Mutating a nanobody against a bacterial DUF2283 domain-containing protein

Target, a bacterial DUF2283 domain-containing protein: MNISYDKQADAMYIRFQEDKVEKTIKIQEGIIIDINSNGNLLGIELLDVSLKMPLESLSHIGFDFPIEKHKTLTSA

Starting nanobody (both chains are numbered sequentially): QVQLQESGGGSVQAGGSLTLSCAASGYSISNYNMGWFRQAPGKENEGVAAIRRSDGKTTYADSVKGRFTISRDNAKDTVYLRMNSLKPEDTAIYYCASGRPYGLKPLDLDYWGQGTQVTVSS

Modelled complex:
Amino acid sequence: MNISYDKQADAMYIRFQEDKVEKTIKIQEGIIIDINSNGNLLGIELLDVSLKMPLESLSHIGFDFPIEKHKTLTSA
Amino acid sequence: QVQLQESGGGSVQAGGSLTLSCAASGYSISNYNMGWFRQAPGKENEGVAAIRRSDGKTTYADSVKGRFTISRDNAKDTVYLRMNSLKPEDTAIYYCASGRPYGLKPLDLDYWGQGTQVTVSS
Repeated sequence: MNISYDKQADAMYIRFQEDKVEKTIKIQEGIIIDINSNGNLLGIELLDVSLKMPLESLSHIGFDFPIEKHKTLTSA
Repeated sequence: QVQLQESGGGSVQAGGSLTLSCAASGYSISNYNMGWFRQAPGKENEGVAAIRRSDGKTTYADSVKGRFTISRDNAKDTVYLRMNSLKPEDTAIYYCASGRPYGLKPLDLDYWGQGTQVTVSS
């Protein structure tokens, strides 16, 4: 996953995967979802970001994922 | 097959005008943000103009504001760059590009043209 922000354009893109865009869906003004031919999510575009949130909110990103250190090697 | 092809480059005197065209084939540009980028000898590739897929809003590099105009015609899958008041500093290879991110950063774009030379003589 890659997150980019272009300050001059005031636009953010959250890229989940690489594929050809089949369809774009405008959820609301300045929020767009890119979808491939299988209906899978490719990314999310946010426009006019400074009008939607304080830019300080972009200084930190938290991820809360379960970490899998081992497969179930002790299964019976 | 996705292809972008620029045209309309050439040589002009300073103060002159040119219009570049970029024809897309193999896909619809309506799903992509479009931009023009340029590379002068000895310089890095820089974003010149971009146009938003959602509503056609535009962003320009400070060096070209008020002189260049980007536009798109989704029905023809074509993007244009009208360049007025050209300066010798505008001499470069101009590239059309499309991508999912909106902006002037060249590294995140999906498709690139082959380029067209613009030369502005004093």

All structures and binding effects here are model predictions, not experimental findings.

The first trial is Leu104Arg in CDR3. The nanobody's leucine rests against target Gln8, and its backbone hydrogen-bonds to target Asp6. If we introduce this mutation, what we see is far looser predicted binding. The model cannot place the variant reliably, so contacts offer no explanation; the loop as it stands may not accommodate arginine. The starting design remains the parent sequence.

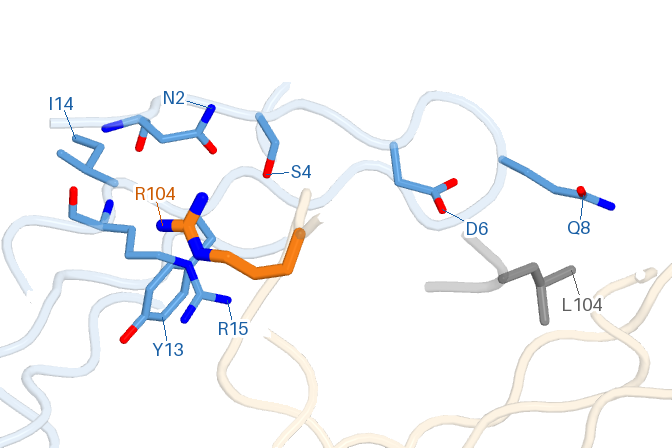
Leu104Arg, overlaid on the parent pose near target Asp6 and Gln8, with the old side chain gray, the new one orange and target residues blue. These views use one predicted model apiece and draw its polar contacts as dashes; the discussion ignores those that don't recur across predictions.

Trial 2 pairs Asn33Ser with Arg52Glu. Asn33 hydrogen-bonds to target Glu45, while Arg52 lies against target Leu47 and forms a salt bridge with Asp48. When both enter the parent sequence, predicted binding declines. No trustworthy pose emerges. Glutamate would plausibly repel target Asp48, and serine may be too short to reach Glu45.

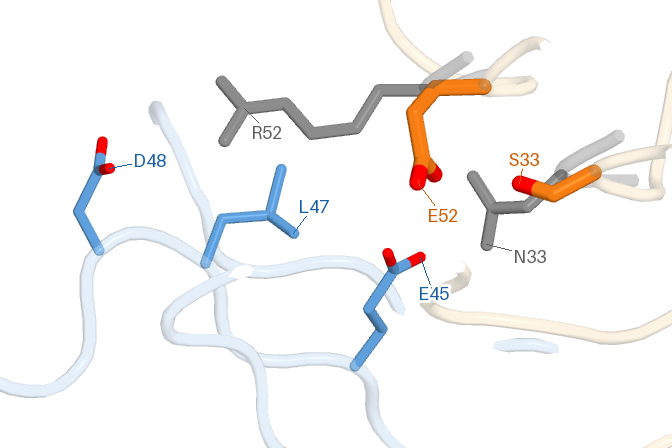
Arg52Glu and Asn33Ser with target Glu45, Leu47 and Asp48.

Trial 3 combines Arg100Leu and Asp108Trp. Arg100 contacts target Tyr13, Val21 and Asp34, makes several hydrogen bonds and pairs with Glu18, but sits near the like-charged Arg15. The backbone of Asp108 bonds to that same target arginine. In this mutant, predicted binding is roughly preserved. Leu100 still meets target Tyr13, Val21 and Asp34, and Trp108 touches Ser4. Packing and reduced repulsion may offset the lost polar bonds. The parent sequence stays.

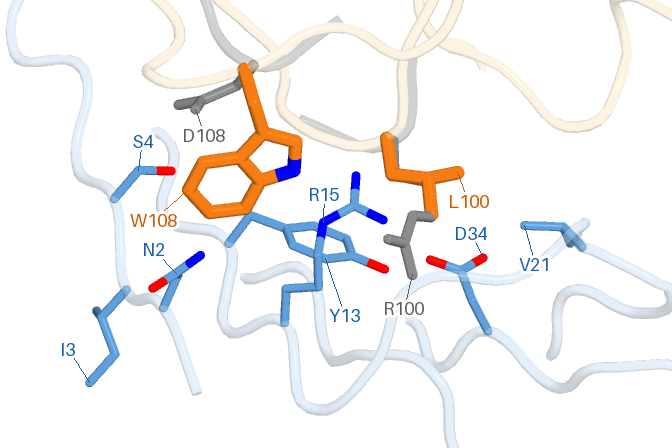
Arg100Leu and Asp108Trp with target Ser4, Tyr13, Arg15 and Val21.

Trial 4 makes Arg100Lys, at that same position, and Lys105Asn. Lys105 leans on target Asp6 and bonds to the backbone of Tyr5. The prediction classifies this pair as affinity-enhancing. Lys100 gives up the salt bridge but packs with target Tyr13, Val21, Asp34 and Leu42 and bonds to the Asp19 backbone. The backbone of Asn105 bonds to target Asp6. The slimmer lysine may fit better, though either mutation could be responsible. Both join the parent sequence.

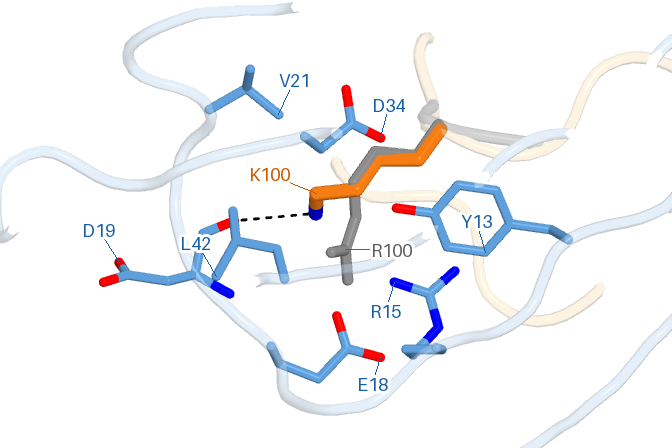
Arg100Lys among target Tyr13, Asp19, Val21, Asp34 and Leu42.

Trial 5 brings Tyr27Phe, Arg53Phe, Tyr102Arg and Gly103Ala. Tyr27 and Gly103 only graze the target. Arg53 forms salt bridges with target Asp34 and Glu45, and Tyr102 covers target Ala9, Ala11 and Leu47, its backbone bonding to Glu45. With these four, we see much looser predicted binding. The pose becomes uncertain. Removing the salt bridges and putting a charge on a nonpolar patch are both plausible causes.

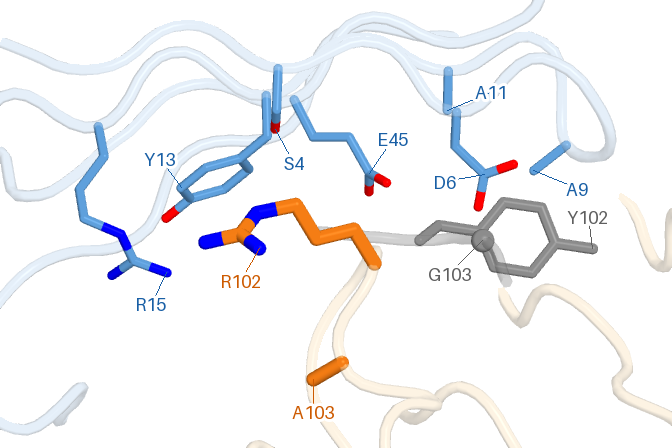
Tyr102Arg and Gly103Ala near target Asp6, Ala9, Ala11 and Glu45.

Trial 6 is Thr59Ser, at a CDR2 residue that sits against target Gln8 and Ala9. When it enters the parent sequence, modelled binding declines. Ser59 makes no lasting contact, although the nanobody's Tyr60 gains a backbone bond to target Gln8. Threonine's methyl group probably supplies useful packing in this setting, and Thr59 stays.

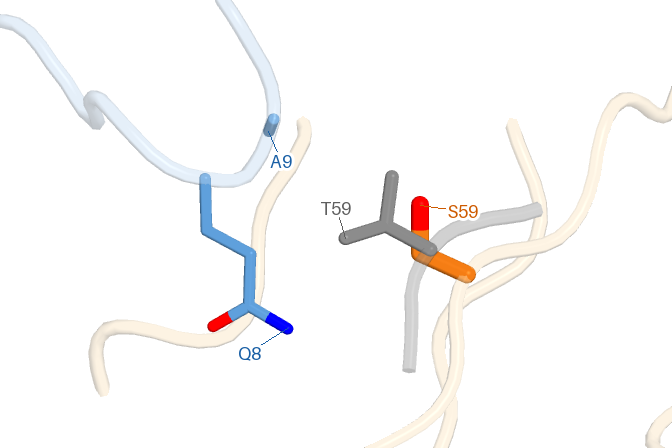
Thr59Ser beside target Gln8 and Ala9.

Trial 7 is Pro101Leu. The proline packs only against target Tyr13. This mutant shows enhanced predicted binding. Leu101 spreads across target Ser4, Ala11, Met12 and Tyr13, suggesting that a branched hydrophobic side chain fills this strand surface better. Elsewhere, CDR1 gains contacts with target Lys20 and Glu22, while packing on Gln8 is lost and the nanobody's Asp108 moves from target Arg15 toward Asp6. Leu101 is carried forward.

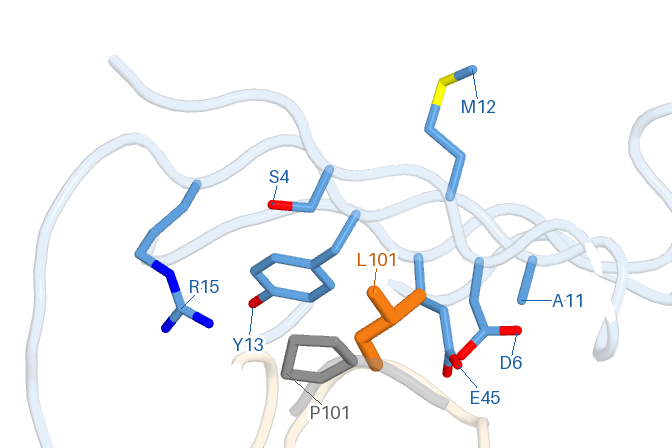
Pro101Leu against target Ser4, Ala11, Met12 and Tyr13.

Trial 8 combines Arg53Tyr, Ser54Tyr, Leu104Thr and Tyr111Glu. Arg53 pairs with target Asp34 and Glu45, the Leu104 backbone bonds to target Asp6, and Ser54 and Tyr111 make only glancing contact. The set is classified as strongly affinity-reducing in the prediction. No dependable complex is modelled. Tyrosine cannot replace arginine's charge between two acids, a likely cost, though the other mutations may contribute.

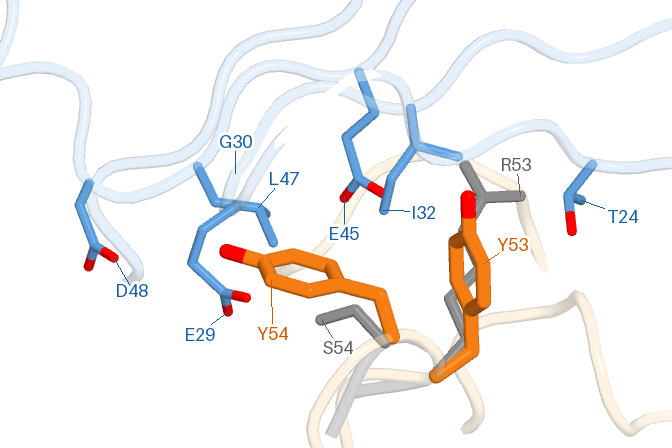
Arg53Tyr and Ser54Tyr, overlaid on the parent pose near target Ile32, Glu45 and Leu47.

Trial 9 makes Gly26Ser, Leu101Lys, Leu104Asn and Asn105Lys. The Gly26 backbone bonds to target Lys20, Leu101 fills its strand patch, and the backbones at 104 and 105 bond to target Asp6. If we introduce all four, predicted binding is far looser. Ser26 keeps its bond. Lys101 bonds to target Ser4 but leaves Ala11, and both bonds to Asp6 disappear. Poorer hydrophobic packing and a loosened loop may share the blame.

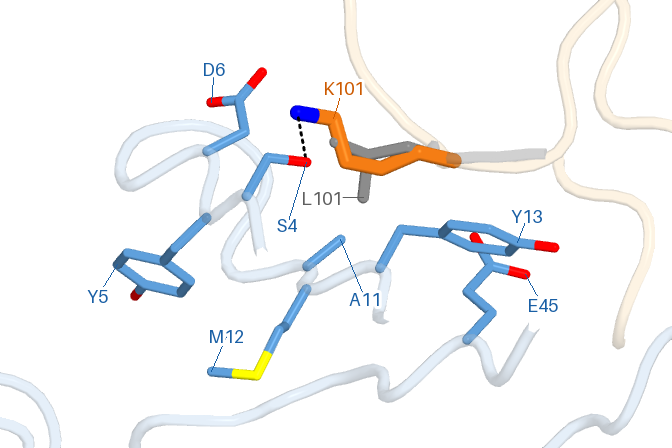
Leu101Lys with target Ser4, Ala11, Met12 and Tyr13.

Trial 10 brings Thr59Ser, Leu104Arg, Leu107Gly and Leu109Tyr. Thr59 now just brushes target Gln8, the Leu104 backbone bonds to target Asp6, and the other two leucines have no stable target contact. When these enter the parent sequence, predicted binding improves. Arg104 hydrogen-bonds to target Gln8, Asn105 trades its backbone bond to target Asp6 for a side-chain one, and Asn31 gains a bond to target Thr24. Arg52 loses its salt bridge, and Ser59, Gly107 and Tyr109 stay off the target.

Two of these mutations fared badly alone. Thr59 now has little contact to lose, and the altered CDR3 may position arginine differently. All four are kept.

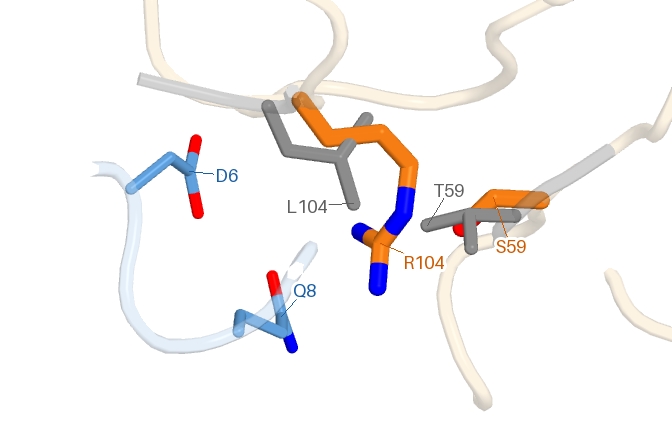
Leu104Arg and Thr59Ser near target Asp6 and Gln8.

Trial 11 combines Asn31Arg, Lys100Arg, Leu101Gly and Asn105Tyr. Asn31 bonds to target Thr24 and the Glu22 backbone, Lys100 and Leu101 both lie against target Tyr13, and Asn105 bonds to target Asp6. The mutant's predicted binding is greatly diminished. Its position on the target is unresolved. Glycine would leave the leucine's patch bare, and bulkier residues may disrupt the asparagines' bonds.

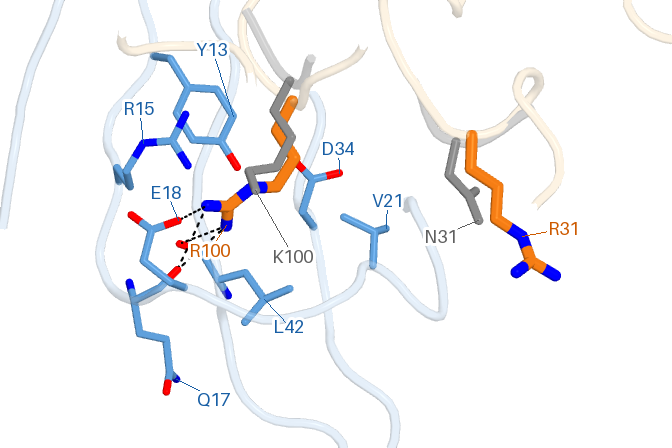
Lys100Arg and Asn31Arg, with target Tyr13, Arg15, Val21 and Asp34.

Trial 12 makes Arg53Ser, Leu101Val, Tyr102Asp and Asp110Leu. Arg53 holds its two salt bridges, Leu101 its strand patch, Tyr102 touches target Ala9 and Glu45, and Asp110 pairs with target Arg15. The computed classification is strongly affinity-reducing. Ser53 loses contact, Val101 reaches only target Ala11 and Tyr13, Asp102 approaches the like-charged target Glu45, and Leu110 merely rests on target Arg15. Lys100 gains a salt bridge to target Asp34, apparently too little to restore the charge match.

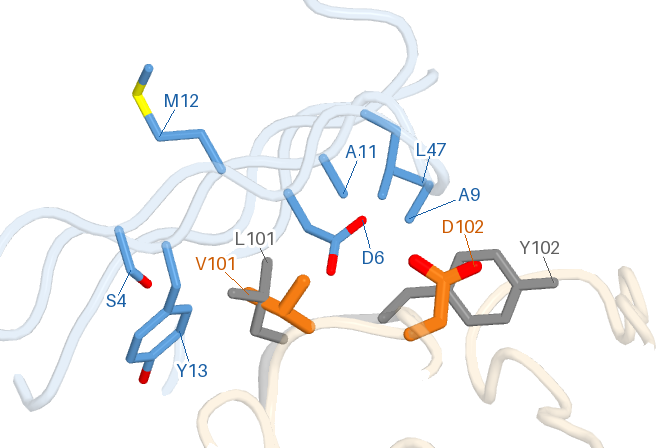
Leu101Val and Tyr102Asp near target Ala9, Ala11, Met12 and Tyr13.

Trial 13 pairs Gly26Arg with Asn33Ser. The Gly26 backbone bonds to target Lys20, and Asn33 to target Glu45. With this pair, we see much looser predicted binding. The model settles on no convincing pose. Arginine may be unwelcome near target Lys20, and both variants carrying Ser33 fare poorly, though it is never tested alone.

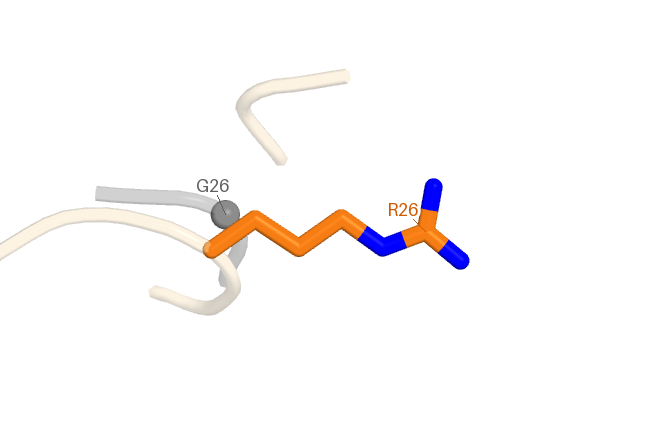
Gly26Arg, with no target residue close enough to be drawn.

Trial 14 is Arg104Leu, reversing a mutation whose side chain hydrogen-bonds to target Gln8. When leucine returns to the parent sequence, predicted binding declines. Leu104 loses that bond and only skims target Asp6. This isolates a benefit of arginine in the present loop, opposite to its effect in the first trial, so its value appears to depend on the surrounding sequence. Arg104 stays.

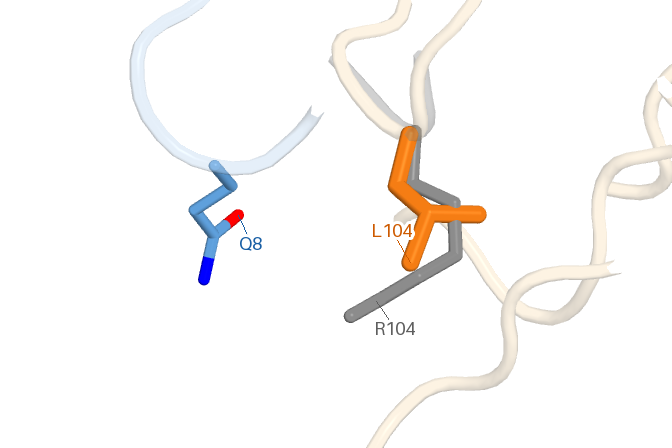
Arg104Leu beside target Gln8.

Trial 15 combines Asn31Gln, Lys100Leu, Leu101Lys and Asp108Tyr. Asn31 contacts target Val21, Glu22 and Thr24, Lys100 bonds to the target's Asp19 backbone, Leu101 covers its patch, and Asp108 sits near the like-charged target Asp6. Modelled binding of this mutant is sharply diminished. Tyr108 bonds to target Asp6 and Arg52 regains its salt bridge, but Lys101 retains only target Tyr13 and Leu100 loses the backbone bond. CDR1 also sheds contacts along target Lys20 to Glu22. These losses probably outweigh the gains.

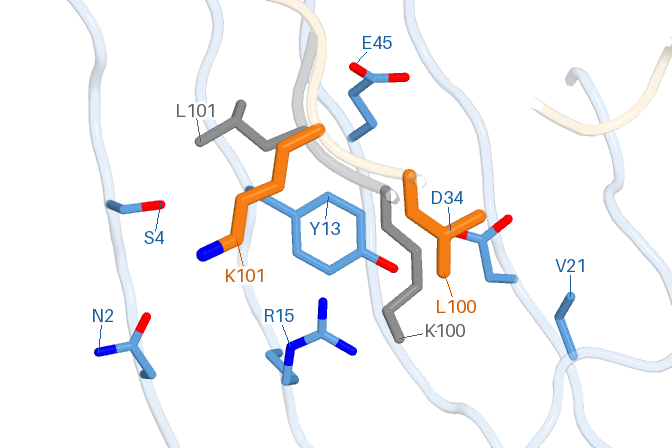
Lys100Leu and Leu101Lys near target Ser4, Tyr13, Val21 and Asp34.

Trial 16 is Leu101Trp, replacing the leucine that spans target Ser4, Ala11, Met12 and Tyr13. The prediction classes it as strongly affinity-reducing. No reliable pose is found. Tryptophan is probably too bulky for a space that leucine fills well.

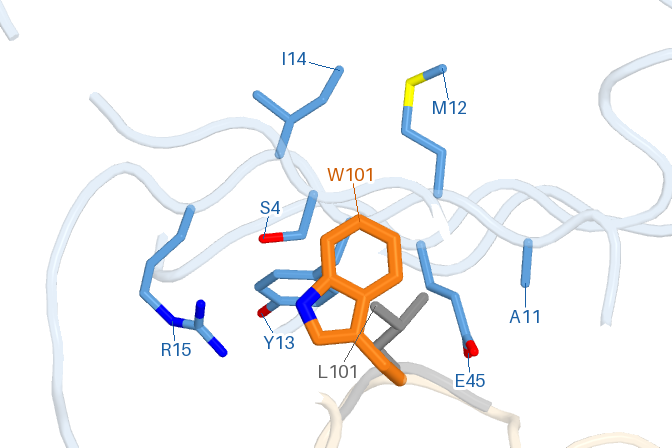
Leu101Trp, overlaid on the parent pose near target Ser4, Ala11, Met12 and Tyr13.

The best design comes from trial 10 and carries Thr59Ser, Arg100Lys, Pro101Leu, Leu104Arg, Lys105Asn, Leu107Gly and Leu109Tyr. It is predicted to bind far better than the starting nanobody, with a confidently modelled interface.

Final sequence: QVQLQESGGGSVQAGGSLTLSCAASGYSISNYNMGWFRQAPGKENEGVAAIRRSDGKTSYADSVKGRFTISRDNAKDTVYLRMNSLKPEDTAIYYCASGKLYGRNPGDYDYWGQGTQVTVSS

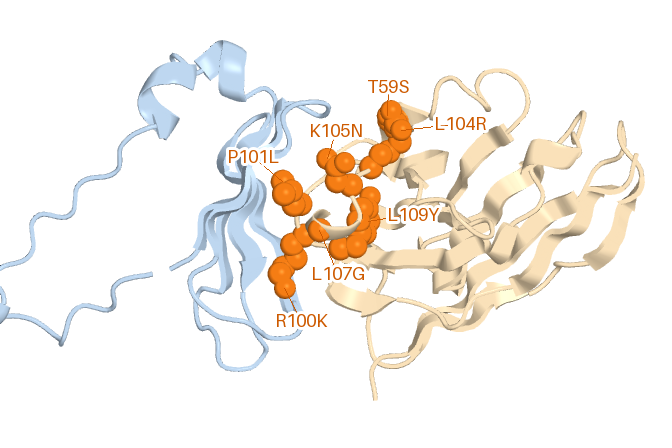
The final complex, with the target pale blue, the nanobody pale orange and mutated side chains as orange spheres.

Against this target, the predictions favor a medium-sized hydrophobic residue at nanobody position 101, with leucine covering the target's Ala11 to Tyr13 strand. Beside it, they favor Lys100 against target Tyr13 and Val21, and Tyr102 against target Ala9. The nanobody's Arg53 and Asn33 serve the acidic patch of target Asp34 and Glu45, while Asp110 answers target Arg15. Nanobody residues Gly26, Asn31 and Tyr32 hydrogen-bond along target Lys20 to Thr24. In the final loop, Arg104 and Asn105 supply hydrogen bonds to target Gln8 and Asp6.

The predictions disfavor tryptophan at nanobody position 101. Less certainly, because these mutations come in groups, they disfavor small or charged residues there, loss of the positive charge at 53, serine at 33, and acids at 52 or 102 facing the target's own acidic residues.